Engineer: The target is a putative phage-related baseplate assembly protein, with this sequence: MIRYGTVTSIFPDKGTVKVTFEDLNIPSAEIPVLQGRTEKTKHYSMPKIGESGICIFPENSFSGFYLGSGYNDATPIPISAKEGVEITVFNDGTIISYDEKSSKLYINCNNKIEIVAQNIKITCPKTEIIGDINVTGTIDVKGSVNASEEVSAKGIELSEHTHSGVKAGGDTTGGPQ

The starting minibinder is: DPELDAKLDEVLNSKTLDEFYANEDKFIPVLNRLIKDGKITYEEGIVMMKKVFKRFQELEAQQ

Analyst: All the structures and binding outcomes here are computational estimates, and none has been measured.

Engineer: The first step is G45Q, in helix 3 of the binder, where Gly45 only grazes the target's Phe62. What does a side chain do there?

Analyst: The variant is predicted to bind far more weakly, and it has no reliable placement on the target. Glycine probably leaves room for the Phe62 ring that glutamine would take up. The starting design remains the parent, the one on which the next substitution is made.

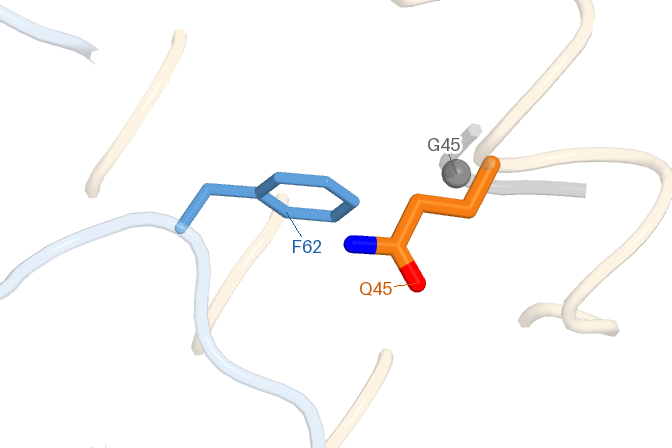
G45Q near target Phe62, with the variant overlaid on the parent's pose, the old residue in gray, the new in orange and the target in blue. Here and below, any dashes link polar atoms that lie close in one sampled model; a bond that most other predictions lack is treated as absent in the text.

Engineer: Binder Tyr42, also in helix 3, lies against the target's Met1, Asn60 and Phe62 and hydrogen-bonds to its Arg3. How does Y42M fare?

Analyst: Predicted binding is greatly reduced, so Tyr42 stays. The modelled complex is too uncertain to assign contacts. Methionine is hydrophobic but has neither a ring nor a hydroxyl, and it likely cannot replace tyrosine's broad, rigid surface.

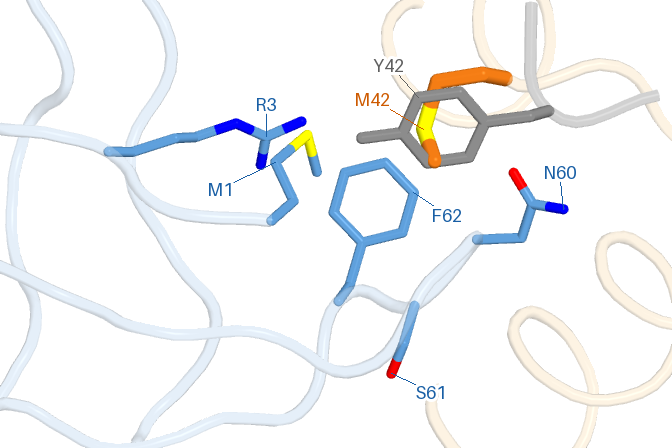
Y42M with target Met1, Arg3, Asn60, Ser61 and Phe62.

Engineer: Further along helix 3, Phe53 rests on the target's Thr20, Asn25, Ile26 and Pro27. What about F53Q?

Analyst: It is predicted to bind more tightly and becomes the parent. Gln53 still touches the target's Asn25, Ile26 and Pro27 and now hydrogen-bonds to Thr20, although binder Ile35 loses contact with target Asn60. This patch is partly polar, so an amide may suit it better than a ring that offers the threonine hydroxyl no good partner.

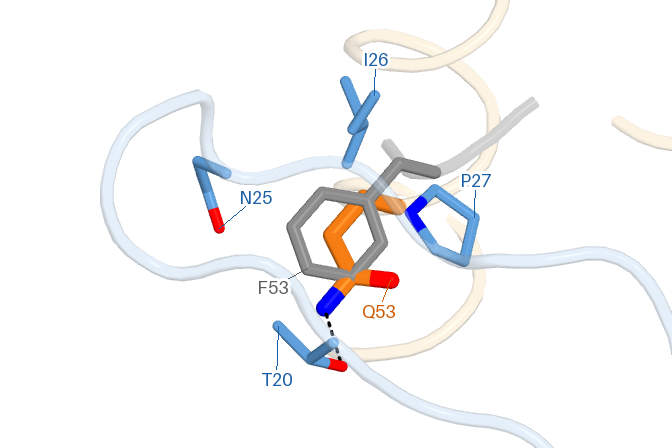
F53Q with target Thr20, Asn25, Ile26 and Pro27.

Engineer: E10A changes a glutamate in binder helix 1 that has no lasting contact with the target. Does it matter?

Analyst: Predicted binding is essentially unchanged, and the parent keeps Glu10. Alanine does not engage the target either, as expected for a position outside the interface.

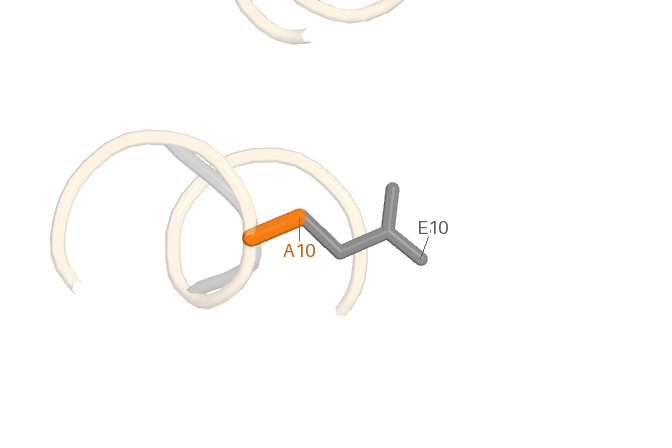
E10A, with no target residue near enough to show.

Engineer: In binder helix 2, Leu31 sits against target Phe62. What happens with L31K?

Analyst: The calculation strongly disfavors it, and leucine is retained. No dependable bound arrangement emerges. The likely cost is that of replacing a hydrophobic partner of Phe62 with a charged group that prefers to stay in water.

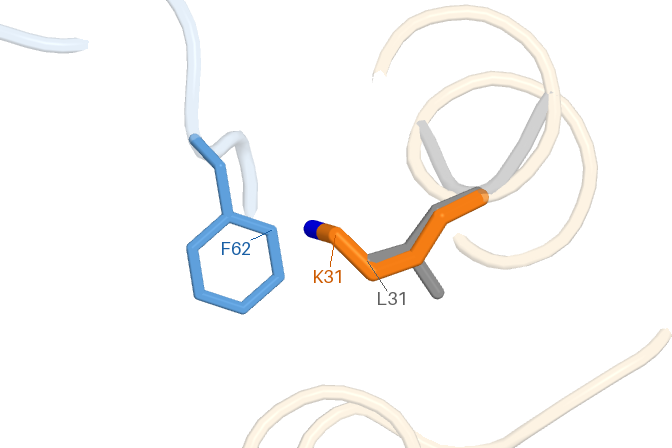
L31K beside target Phe62, with the variant superimposed on the parent's pose.

Engineer: Tyr21, in the same helix, hydrogen-bonds to target Ser9 and leans on Ser9, Phe11 and Lys18. And Y21H?

Analyst: Predicted binding is improved, so His21 joins Gln53 in the parent. The binder shifts, and of those partners histidine keeps only Phe11. Binder Asn32 now touches and hydrogen-bonds to target Ser61, and binder Ile35 regains target Asn60. Meanwhile, binder Met49 leaves target Ile26, and Gln53 loses its hydrogen bond to target Thr20 and its contact with target Asn25. The smaller ring may let the whole binder settle differently, but these mixed changes give no clear explanation.

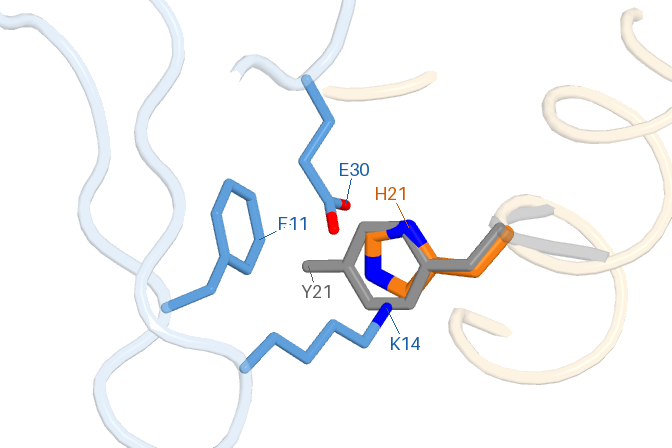
Y21H with target Phe11, Lys14 and Glu30, the earlier binder overlaid on the new pose.

Engineer: Met49 in helix 3 now contacts the target's Ala29 and Phe62. What does M49W do?

Analyst: That variant is predicted to bind more weakly, so Met49 stays. Tryptophan keeps both partners, adds target Ser28 and hydrogen-bonds to the backbone of target Pro27. Elsewhere, the binder's Ile28, Tyr42 and Lys50 gain contacts, while its Ile35 and Ile46 lose some and its Asn32 gives up the bond to target Ser61. The bulky ring may disturb the surrounding fit by more than its own contacts repay.

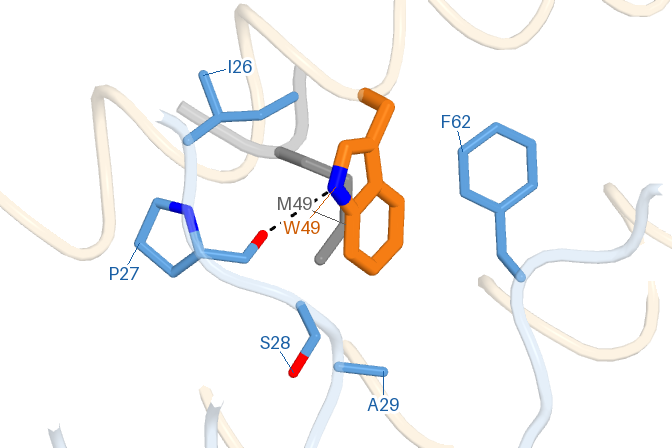
M49W with target Ile26, Pro27, Ser28, Ala29 and Phe62.

Engineer: Glu24 in binder helix 2 forms a salt bridge with target Lys18, but also lies near the negative Glu30 of the target. How does the charge reversal E24R turn out?

Analyst: It is predicted to be very damaging and is not kept. The binder can no longer be positioned with confidence. Arginine might suit Glu30, but it would plausibly turn the attraction to Lys18 into repulsion, and it needs more room.

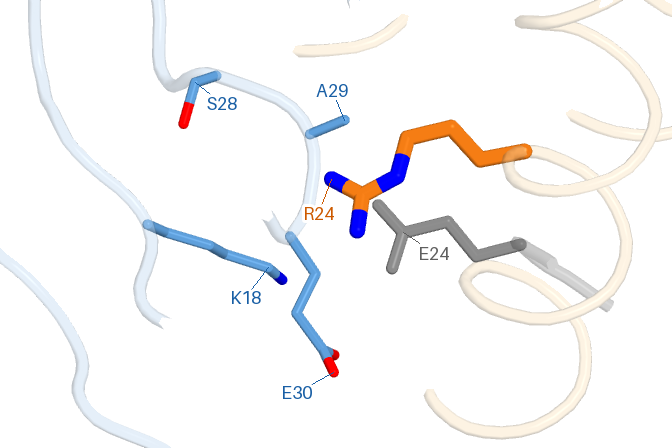
E24R with target Lys18, Ser28, Ala29 and Glu30.

Engineer: Binder Lys50, in helix 3, lies against target Pro27. What is the result of K50G?

Analyst: Predicted binding is sharply reduced, and the parent stands. Glycine makes no persistent target contact. Binder Ile35 also loses target Asn60, and Tyr42 loses its hydrogen bond to target Arg3. Besides removing the packing of lysine's long carbon chain, a flexible glycine may destabilize the helix.

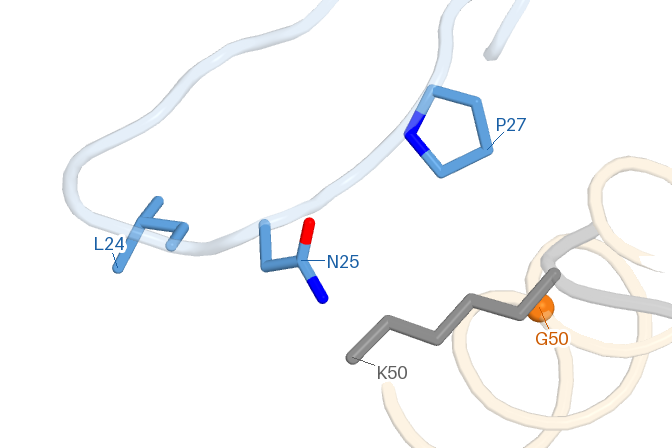
K50G with target Leu24, Asn25 and Pro27.

Engineer: In this parent, Tyr42 hydrogen-bonds to target Arg3 and touches Asn60 and Phe62. What about Y42S, which also offers a hydroxyl?

Analyst: The variant is predicted to bind much more weakly, so tyrosine remains. Ser42 hydrogen-bonds to target Asn60, but the packing and the bond to Arg3 are gone. Together with Y42M, this suggests that neither a hydroxyl nor a flexible hydrophobic chain is enough without the ring's size and reach.

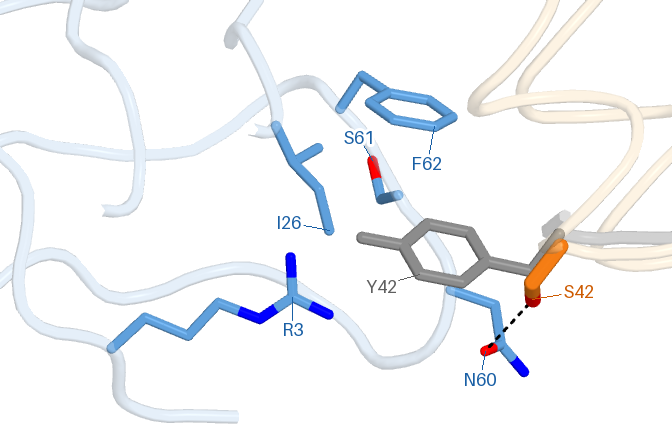
Y42S with target Arg3, Ile26, Asn60, Ser61 and Phe62.

Engineer: G45L puts a hydrophobic side chain where the helix 3 glycine just brushes target Phe62. How does that go?

Analyst: It is heavily disfavored by the calculation, and Gly45 is kept. As with glutamine, there is no trustworthy model of the complex. Since polar and nonpolar side chains fare alike, lack of space is the likelier cause.

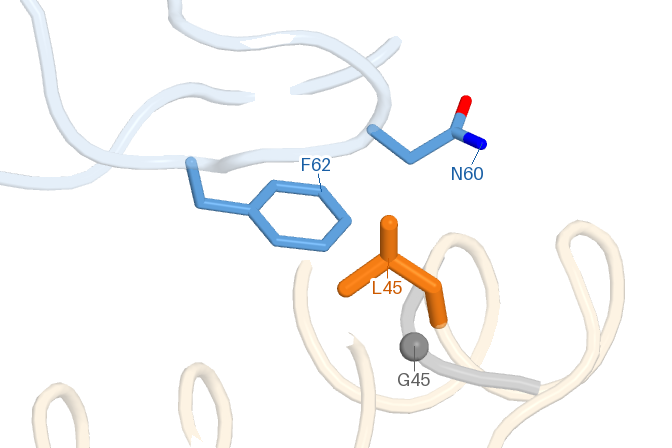
G45L near target Asn60 and Phe62, with the variant overlaid on the parent's pose.

Engineer: Back in helix 2, Glu24 still pairs with target Lys18 and sits close to target Glu30. What does E24Q give?

Analyst: This substitution is predicted to be advantageous and is carried forward. Gln24 lies against target Lys18 and hydrogen-bonds both to it and to the backbone of target Ser28. The binder moves: its His21 gains a hydrogen bond to Lys18, its Asp25 takes up a salt bridge with that lysine, and its Met49 returns to target Ile26. Binder Asn32 and Ile35 let go of target Ser61 and Asn60, respectively. A neutral amide probably relieves the repulsion from Glu30 while remaining, unlike arginine, a good partner for Lys18.

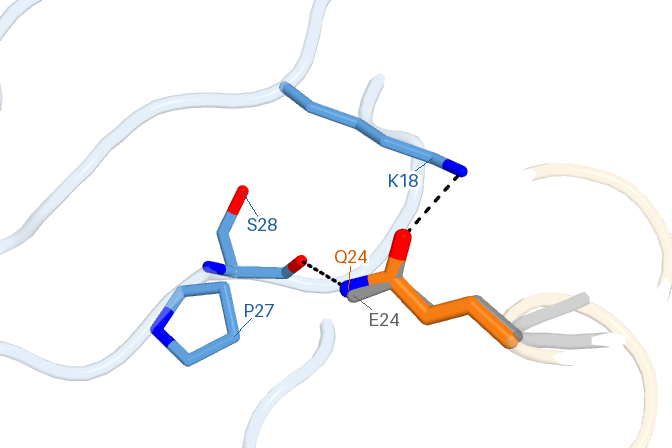
E24Q with target Lys18, Pro27 and Ser28, the earlier binder superimposed on the new pose.

Engineer: Gln57, late in binder helix 3, makes only glancing contact with the target's Asn25. What follows from Q57M?

Analyst: Predicted binding stays about level, so the parent keeps glutamine. Methionine likewise only skims target Asn25, and binder Ile35 regains target Asn60 with no evident benefit. This edge of the interface seems to offer little to a hydrophobic side chain.

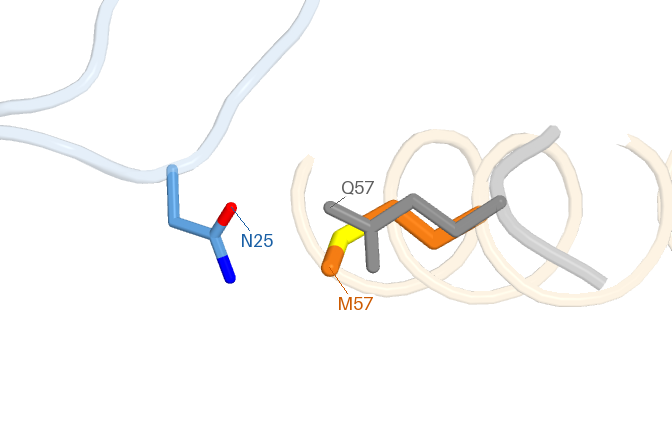
Q57M beside target Asn25.

Engineer: The binder's Asp25, in helix 2, has that salt bridge to target Lys18 and is near the like charge of target Glu30. How about D25N?

Analyst: The calculation favors it, and it becomes the parent. The binder's new Asn25 hydrogen-bonds to both Lys18 and Glu30, and binder His21 adds a backbone hydrogen bond to Lys18. An amide can accept a bond from lysine and donate one to glutamate, which likely suits these opposite charges better than an acid does.

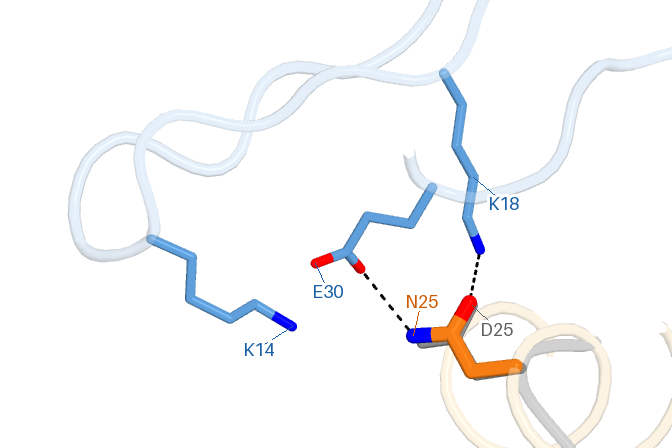
D25N with target Lys14, Lys18 and Glu30.

Engineer: G45I places a branched side chain at the helix 3 glycine that scarcely reaches target Phe62. What is the prediction?

Analyst: Far weaker binding is predicted, and glycine stays. Again the binder finds no convincing position. This fits the idea that there is little room here, and branching next to the backbone also suits a helix less well than leucine's shape does.

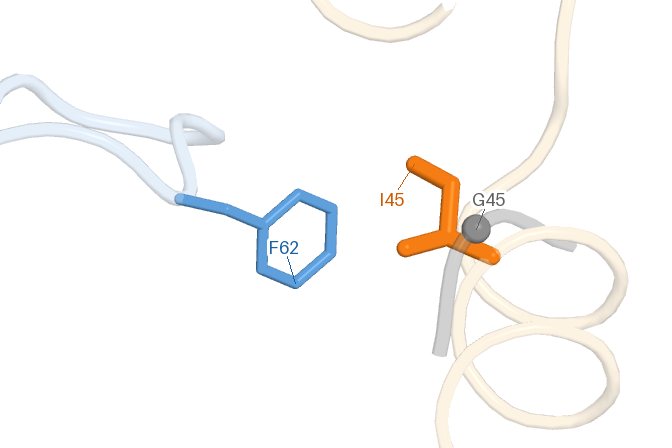
G45I beside target Phe62, with the variant placed on the parent's pose.

Engineer: Binder Asn32, in helix 2, hydrogen-bonds to target Ser63 and to the backbone of Phe62. What if N32Q lengthens it?

Analyst: The substitution is predicted to be tolerated, with no clear gain, so it is not adopted. Gln32 bonds to the backbone of the target's Asn60 and Phe62 and touches Ser61, giving up Ser63. The two ways of holding this loop appear roughly equivalent.

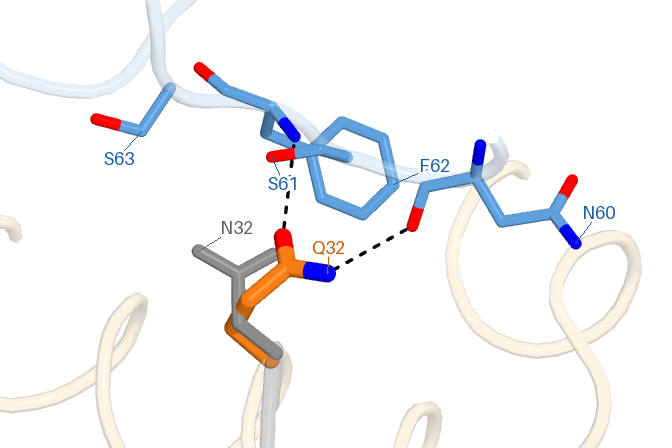
N32Q with target Asn60, Ser61, Phe62 and Ser63.

Engineer: Pro2, at the start of binder helix 1, has no consistent contact with the target. And P2A?

Analyst: There is no appreciable change in predicted binding, and Pro2 is retained. Alanine also has no steady partner, presumably because this end of the binder lies away from the site.

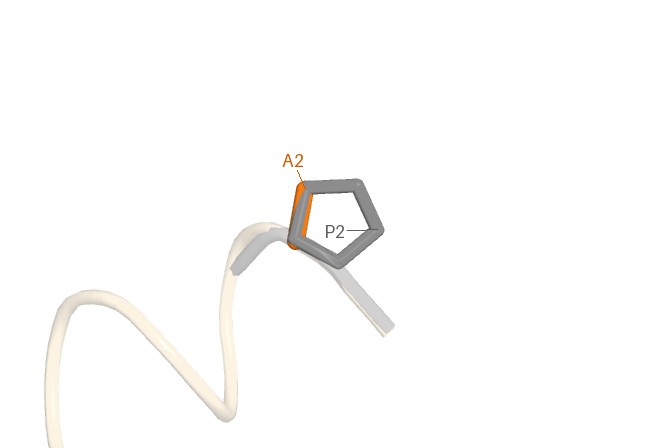
P2A, with no target residue close enough to draw.

Engineer: Phe56 in binder helix 3 rests against target Thr8. What does F56S do?

Analyst: Predicted binding is reduced, so phenylalanine stays. Serine makes no stable target contact, and binder Gln53 stops packing against target Thr20. The large ring probably spans a gap that serine cannot, and it may help position Gln53.

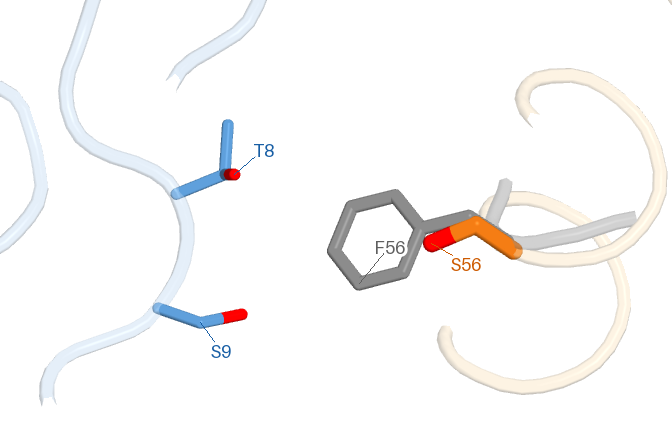
F56S with target Thr8 and Ser9.

Engineer: Which design comes out best overall?

Analyst: The one carrying F53Q, Y21H, E24Q and D25N. It is predicted to bind far more tightly than the starting design, and its interface is modelled with confidence.

Its sequence is: DPELDAKLDEVLNSKTLDEFHANQNKFIPVLNRLIKDGKITYEEGIVMMKKVQKRFQELEAQQ

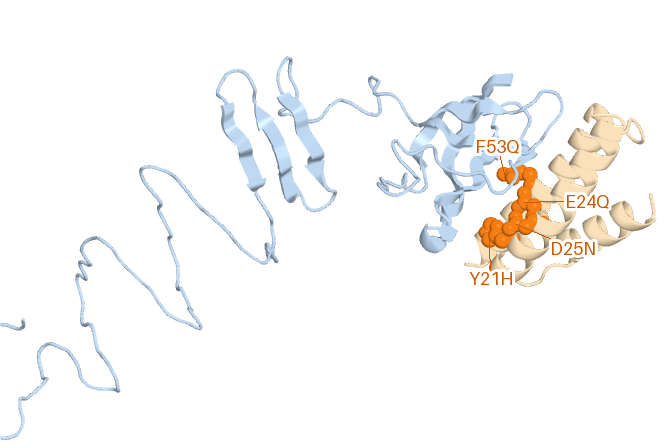
The whole final complex, with the target in pale blue, the binder in pale orange and the side chains that differ from the start as orange spheres.

Engineer: What does this target want from a binder?

Analyst: The predictions favor a hydrophobic pocket around target Phe62, formed from helices 2 and 3 by the binder's Leu31, Ile35, Tyr42, Ile46 and Met49, with Gly45 apparently leaving room. An amide at binder position 32, either asparagine or glutamine, holds the backbone of that loop. Nearby, the binder's Ile46, Met49, Lys50 and Val52 cover the target's Ile26 and Pro27, while binder Ile28 meets target Ala29 and the ring of Phe56 reaches target Thr8.

Where the target is polar, neutral hydrogen-bonding side chains are favored. The binder's His21, Gln24 and Asn25 gather around target Lys18, with the asparagine also bonding to target Glu30, and binder Gln53 pairs with target Thr20.

The calculation disfavors bulk at binder position 45, lysine at 31, arginine at 24 and tryptophan at 49. It also disfavors removing the rings at 42 and 56 or cutting Lys50 back to glycine. Beside the target's Lys18 and Glu30, it prefers amides to acids, even where an acid can make a salt bridge.